Minibinder design against small nuclear ribonucleoprotein F

This site asks one small protein to cover nonpolar side chains while also accommodating backbone polar groups and charged residues. The target is small nuclear ribonucleoprotein F from Amniota, and the site spans its N-terminal loop, the helix that follows, and nearby loops and strands. All structures and binding effects described here are computed, and none is measured.

Target sequence: MSLPLNPKPFLNGLTGKPVMVKLKWGMEYKGYLVSVDGYMNMQLANTEDYIDGALSGHLGDVLIRCNNVRYIRGVEEEEEDGEMRE

Starting minibinder, 93 residues: PLNFDPHNLSPGEVEIIKRLIRQQLSEIRREYRLYLGTKDFAEFKDWALKNLNALPMVFALMRPEVVESDPQLIQLLAEVEDLKDEIMAQPNQ

In silico complex, binder last:
Amino acid sequence: MSLPLNPKPFLNGLTGKPVMVKLKWGMEYKGYLVSVDGYMNMQLANTEDYIDGALSGHLGDVLIRCNNVRYIRGVEEEEEDGEMRE
Amino acid sequence: PLNFDPHNLSPGEVEIIKRLIRQQLSEIRREYRLYLGTKDFAEFKDWALKNLNALPMVFALMRPEVVESDPQLIQLLAEVEDLKDEIMAQPNQ
């Protein structure tokens, strides 16, 4: 009963990196992907809540149930060369 | 075989993904009919839900404009969610 599509390797590649998660309700979370479990639930750290691109709150550690996720991508982070831009 | 990059899919890769999702749904539906009402249904349900949670995540990793502009992808996502809801509604016995 193996399945031909498995998103977990790609999600594992995002672990430890900043991600943006858009929820089905229109809210967006931006935080660091800490873990993904076998049910595709995700734990984010330092999570910020955005509505229409505007910061709406700081949530800290958040568990995101997979069925609430509409879109997820890695957020391109500035080069790690010892200095932060902006 | 190389992993697809879901954020940067060619049209051909999108068609492969559709085929694989359809194949996966067909397998889950077949197993569902075999196990419904049996003593093994709880084990099937756990397996099925793990896989039915993974499929929406494939869509979530794709660019929204790809999914939203493709009626077949929209239909497949709806089928995945509908099957998940149907299986979750069944008792574990």

Each trial makes substitutions in the binder and is compared with the parent, meaning the best design so far.

Trial 1. The p.His7Gln substitution brings no real departure from the parent's predicted affinity. His7, in the binder's N-terminal loop, rests against target Arg73, whereas Gln7 hydrogen-bonds to target Tyr71 and the backbone of target Ile72. A packing contact seems to be traded for polar contacts of similar worth, and the parent stays.

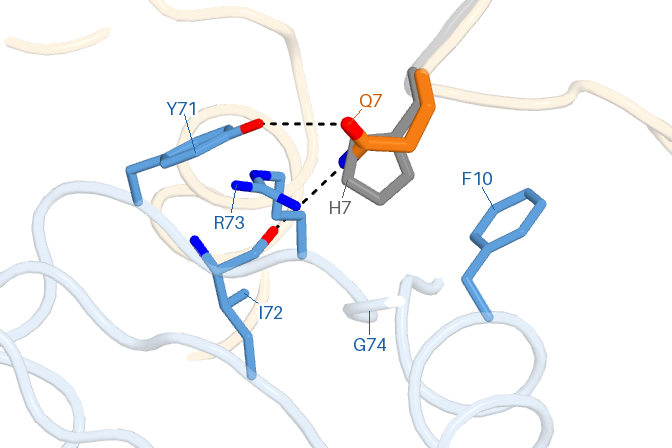
Binder p.His7Gln, with the old side chain in gray, the new one in orange, and target Phe10, Tyr71, Ile72, Arg73 and Gly74 in blue. These views use one predicted model apiece and draw its polar contacts as dashes; the text goes by what most predictions agree on, which may be fewer bonds.

Trial 2. For the p.His7Gln/p.Asn51Asp variant, the computed strength of binding stays about level. This time Gln7 only grazes target Ile72 and Arg73, which suggests that its earlier hydrogen bonds are easily given up. In binder helix 2, Asn51 lies against target Leu3, while Asp51 makes only glancing contact with target Met1 and Leu3. The looser contacts and added charge appear tolerable, but neither substitution is kept.

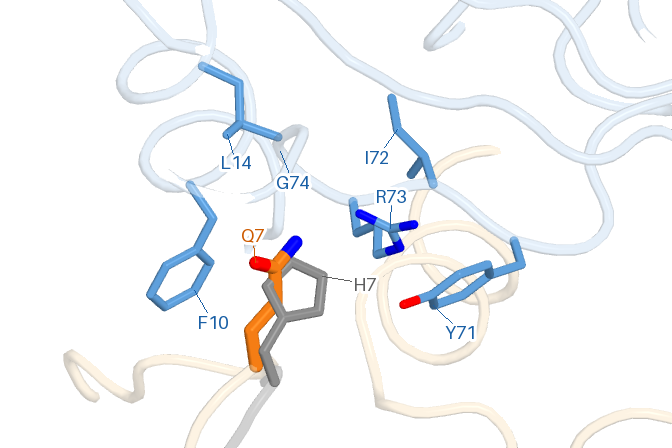
Binder p.His7Gln near target Phe10, Leu14 and Tyr71 to Gly74.

Trial 3. Carrying p.Pro64Val, the binder forms a modelled interaction that roughly matches the parent's. Pro64 in helix 3 sits against target Tyr71, and valine does the same. Either compact nonpolar side chain seems adequate beside this aromatic ring. Pro64 remains.

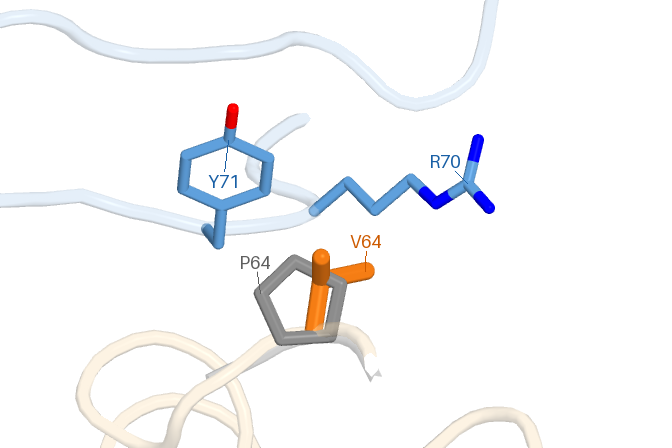
Binder p.Pro64Val beside target Arg70 and Tyr71.

Trial 4. With p.His7Leu, predicted target engagement is comparable to the parent's. Leucine gives up the histidine's contact with target Arg73 and finds no lasting replacement. His7 therefore probably contributes little in this design. The parent is unchanged.

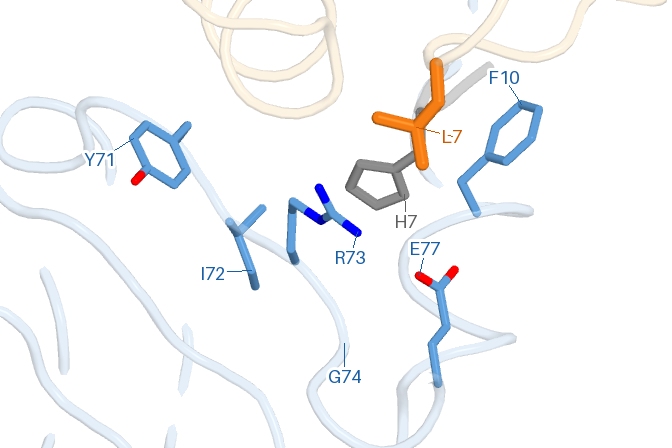
Binder p.His7Leu with target Phe10, Tyr71 to Gly74, and Glu77.

Trial 5. For p.Ala54Val, the prediction is reduced binding. Ala54 in helix 2 touches the ring of target Pro7, and with valine the binder can no longer be placed reliably on the target. A branched side chain may crowd this spot, and valine also suits a helix less well than alanine, but there are no dependable new contacts to test either idea. Ala54 is retained.

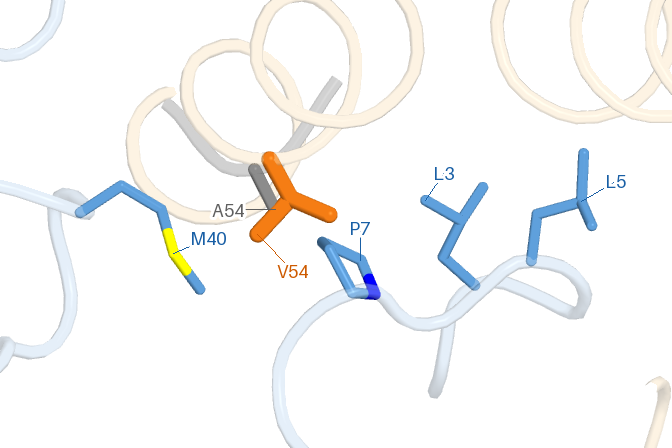
Binder p.Ala54Val among target Leu3, Leu5, Pro7 and Met40.

Trial 6. The p.Glu81Asp substitution is expected to make little difference to binding. Glu81 in helix 4 has no stable partner on the target, and the shorter aspartate only brushes target Lys24. Keeping the same charge at the margin of the interface plausibly changes little, and the parent stands.

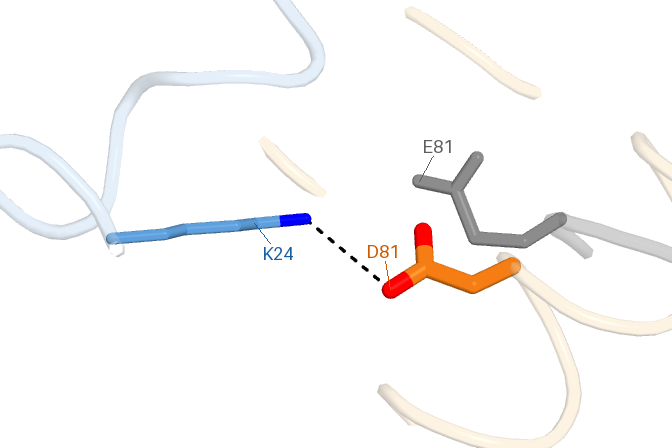
Binder p.Glu81Asp and target Lys24.

Trial 7. The p.Leu61Asp/p.Glu81Asp pair brings a large decline from the parent's predicted affinity. Leu61 in helix 2 nestles among target Pro7, Phe10, Leu11 and Ile72, while the variant has no trustworthy bound arrangement. Since p.Glu81Asp alone is about neutral, position 61 is the likely cause. Aspartate would remove hydrophobic packing and put a charge where water cannot easily solvate it. Both substitutions are dropped.

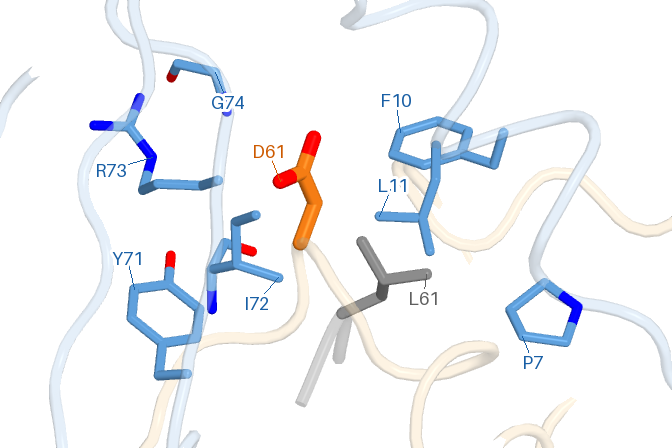
Binder p.Leu61Asp, laid onto the parent's pose, with target Pro7, Phe10, Leu11 and Tyr71 to Gly74.

Trial 8. For the p.Ala60Met variant, the computed strength of binding falls. Ala60 in helix 2 forms a backbone-to-backbone hydrogen bond with target Ile72. That bond needs the two main chains close together, and a long methionine side chain may obstruct their approach. The variant's placement is too uncertain to confirm this, and the parent keeps alanine.

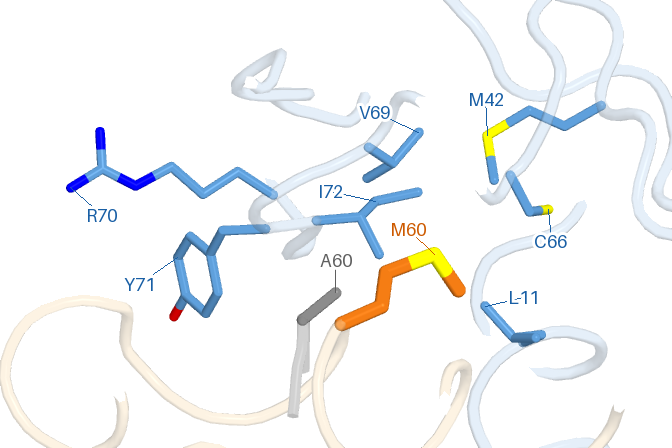
Binder p.Ala60Met with target Leu11, Met42, Cys66 and Val69 to Ile72.

Trial 9. Carrying p.Pro6Tyr, the binder forms a modelled interaction far stronger than the parent's. Both residues at this loop position lie against target Phe10. Elsewhere, binder Asn53 gains packing with target Tyr39, and binder Glu68 loses its salt bridge to target Arg70. An aromatic ring may cover Phe10 more fully, and removing proline may let the loop settle differently, though the contacts alone do not explain the size of the gain. This variant becomes the parent.

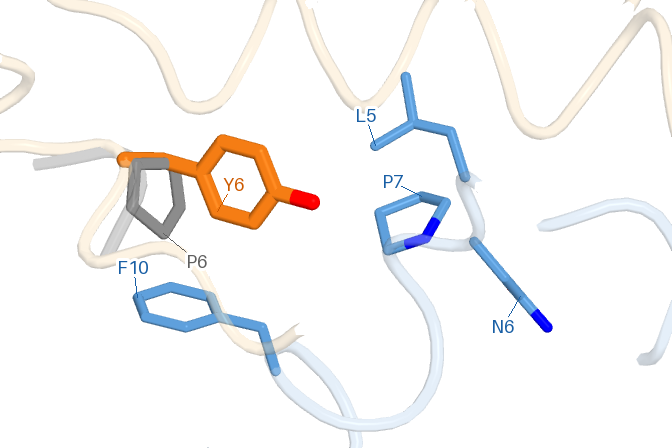
Binder p.Pro6Tyr with target Leu5, Asn6, Pro7 and Phe10.

Trial 10. With p.Arg63Lys, predicted engagement remains close to the parent's. Arg63, in the loop before helix 3, only skims target Tyr71, and lysine has no persistent contact. Binder Met57 also loses contact with target Cys66 at no evident cost. Swapping one positive side chain for another seems unimportant here, and Arg63 stays.

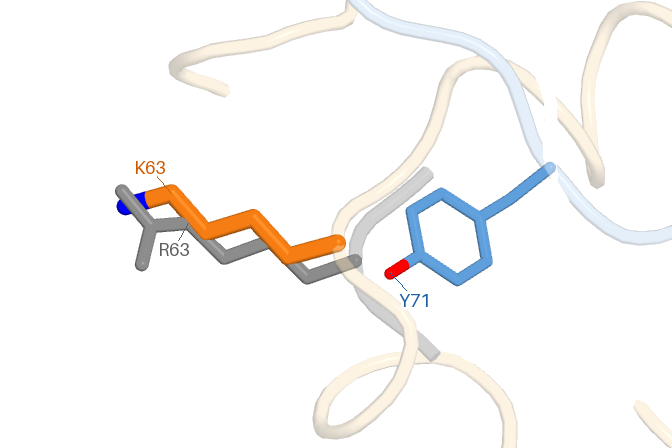
Binder p.Arg63Lys beside target Tyr71.

Trial 11. For p.Leu49Glu, the prediction is enhanced binding. Leu49 in helix 2 has no steady target contact, but Glu49 lies against target Tyr39. Binder Asn53 adds contact with target Met40, and salt bridges form from binder Glu68 to target Arg70 and from binder Glu81 to target Lys24. Glutamate may offer its methylene groups to the ring while leaving its charge in water, although the distant changes could also contribute. The new parent carries p.Pro6Tyr/p.Leu49Glu.

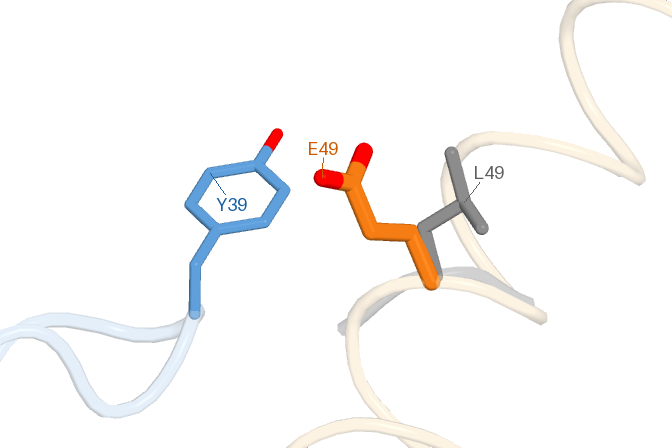
Binder p.Leu49Glu beside target Tyr39.

Trial 12. The p.Lys50Asn/p.Asn53Leu pair is expected to impair binding severely. In the parent's helix 2, Lys50 lies along target Tyr39, while Asn53 hydrogen-bonds to that residue's backbone and touches target Tyr39, Met40 and Cys66. Asn50 hardly reaches Tyr39, and Leu53, whose side chain cannot hydrogen-bond, keeps only Cys66. Binder Asp46 and Glu49 also lose their hold on Tyr39, and binder Leu61 parts from target Leu11. Disruption around Tyr39 is a likely explanation, but the two substitutions cannot be judged separately. Neither is kept.

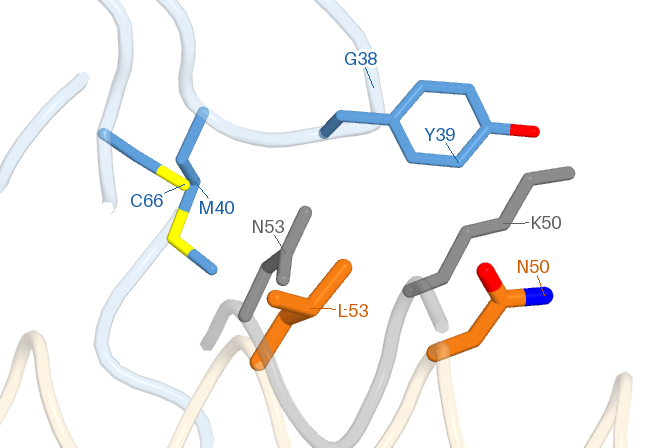
Binder p.Lys50Asn/p.Asn53Leu with target Gly38, Tyr39, Met40 and Cys66.

Trial 13. The p.Leu2Phe/p.Asn53Trp pair brings a steep decline from the parent's predicted affinity. Binder loop position 2 only brushes target Pro4, whether leucine or phenylalanine. Trp53 still touches target Tyr39 but lacks the asparagine's backbone hydrogen bond and its contacts with target Met40 and Cys66. Together with trial 12, this suggests that position 53 needs a small polar group, although neither trial changes it alone. The parent stays.

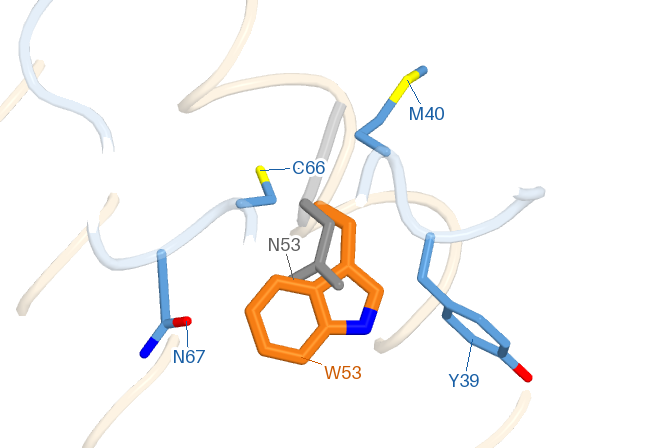
Binder p.Asn53Trp with target Tyr39, Met40, Cys66 and Asn67.

Trial 14. For the p.Tyr6Phe variant, the computed strength of binding holds about steady. In the current parent, Tyr6 meets target Leu5, Pro7 and Phe10, and phenylalanine preserves these contacts. The hydroxyl appears dispensable, which fits the idea that the ring matters in trial 9. Tyr6 is retained.

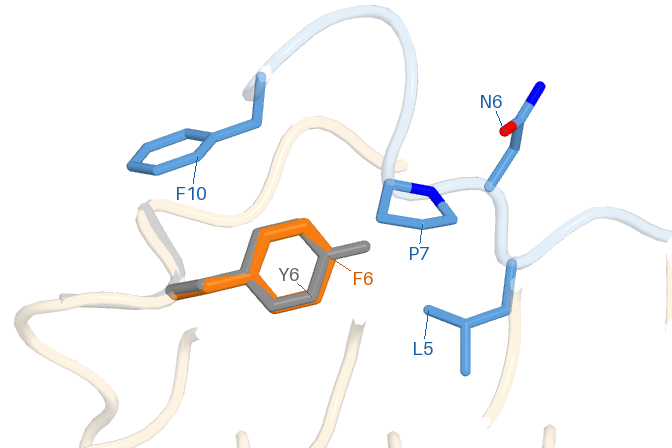
Binder p.Tyr6Phe with target Leu5, Asn6, Pro7 and Phe10.

Trial 15. Carrying p.Glu49Pro, the binder forms a modelled interaction far weaker than the parent's. Proline still touches target Tyr39, but the hydrogen bond from binder Asp46 to that tyrosine disappears. Unlike leucine and glutamate, proline has no backbone amide hydrogen and fits poorly within a helix, so it probably distorts this part of helix 2. Glu49 remains.

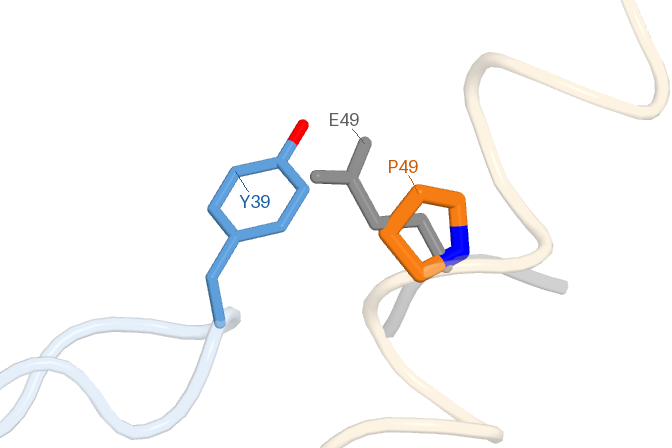
Binder p.Glu49Pro beside target Tyr39.

Trial 16. With p.Asn3Tyr/p.His7Trp, predicted engagement improves on the parent's. Asn3 in the binder's N-terminal loop has no lasting contact, whereas Tyr3 lies against target Pro9 and Phe10. In this parent, His7 touches target Phe10 and Arg73 and hydrogen-bonds to the backbone of target Gly74. Trp7 spreads over target Phe10, Leu14, Ile72, Arg73 and Gly74, bonding to the Ile72 backbone instead. Binder Pro1 now meets target Asn6 and Pro9, and binder Leu2 forms a main-chain hydrogen bond with target Pro4. In exchange, binder Ala54, Met57 and Glu81 lose their respective contacts with target Pro7, Leu11 and Lys24. Broader aromatic coverage around Phe10 plausibly outweighs these losses, though neither substitution can be credited alone. Both are carried forward.

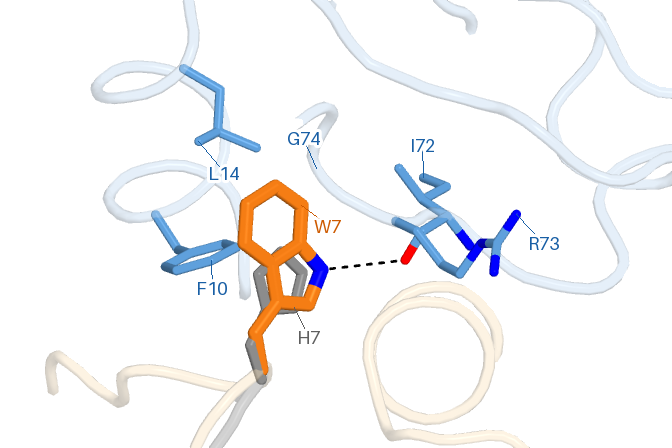
Binder p.His7Trp with target Phe10, Leu14, Ile72, Arg73 and Gly74.

Trial 17. The p.Ala54Ser/p.Val58Ala pair is expected to impair binding. In helix 2, Ala54 now only grazes target Asn6, Pro7 and Met40, and Ser54 makes firmer contact with Pro7. Val58 spans target Leu5 and Pro7, but Ala58 reaches only Pro7. Binder Leu20 and Met57 gain contact with target Pro4 and Leu11, while binder Pro1, Leu2 and Trp7 lose packing with target Pro9, Pro4 and Ile72, respectively. Thinner coverage of Leu5, a hydroxyl in nonpolar surroundings, or both could be responsible. The parent is kept.

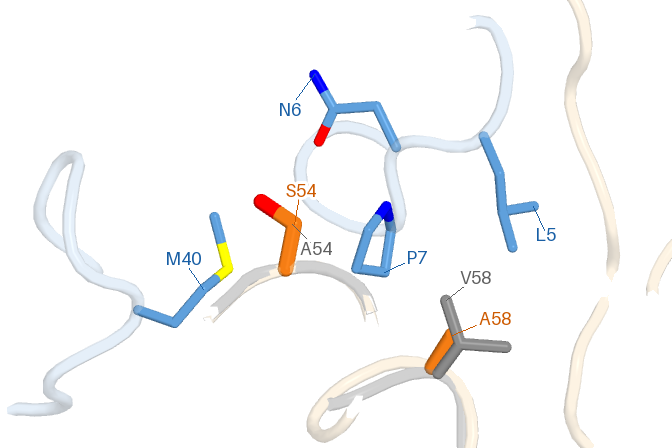
Binder p.Ala54Ser/p.Val58Ala with target Leu5, Asn6, Pro7 and Met40.

The best design overall comes from trial 16 and carries p.Asn3Tyr/p.Pro6Tyr/p.His7Trp/p.Leu49Glu. It is predicted to bind far better than the starting design, and its interface is modelled with confidence.

Final sequence: PLYFDYWNLSPGEVEIIKRLIRQQLSEIRREYRLYLGTKDFAEFKDWAEKNLNALPMVFALMRPEVVESDPQLIQLLAEVEDLKDEIMAQPNQ

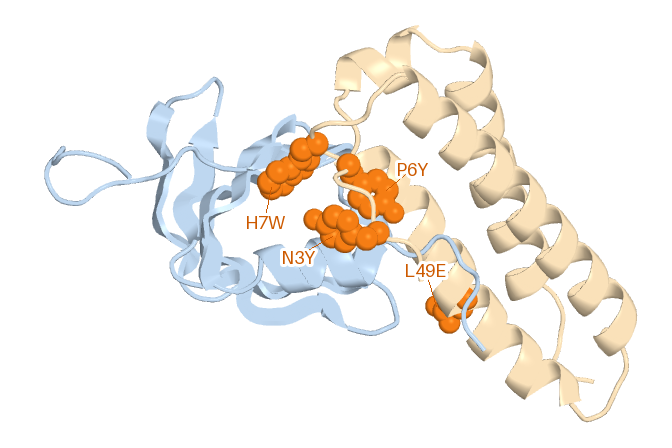
The whole final complex, with the target in pale blue, the binder in pale orange, and side chains that differ from the start as orange spheres.

The predictions favor a binder whose N-terminal loop surrounds target Phe10 with aromatic side chains. Tyrosine and phenylalanine serve about equally at binder position 6, and Tyr3 with Trp7 is favored as a pair. Glutamine or leucine at position 7 offers no advantage over histidine in the starting design.

Along binder helix 2, they favor nonpolar Met57, Val58 and Leu61 against the patch around target Pro7, with small alanines at positions 54 and 60, the latter bonding through its backbone to target Ile72. Around target Tyr39, the preferred binder residues are polar: Asp46 and Asn53 supply hydrogen bonds, while the longer Glu49 and Lys50 supply packing. Binder Leu20, Ile21 and Gln24 in helix 1 cover target Leu5, though no trial varies them.

The predictions argue against a charge at binder position 61, proline at 49, and added bulk at 54 or 60. On the less direct evidence of paired substitutions, they also disfavor large hydrophobic residues at 53 and serine at 54 combined with alanine at 58. The modest changes tried at positions 63, 64 and 81 leave predicted binding about where it is.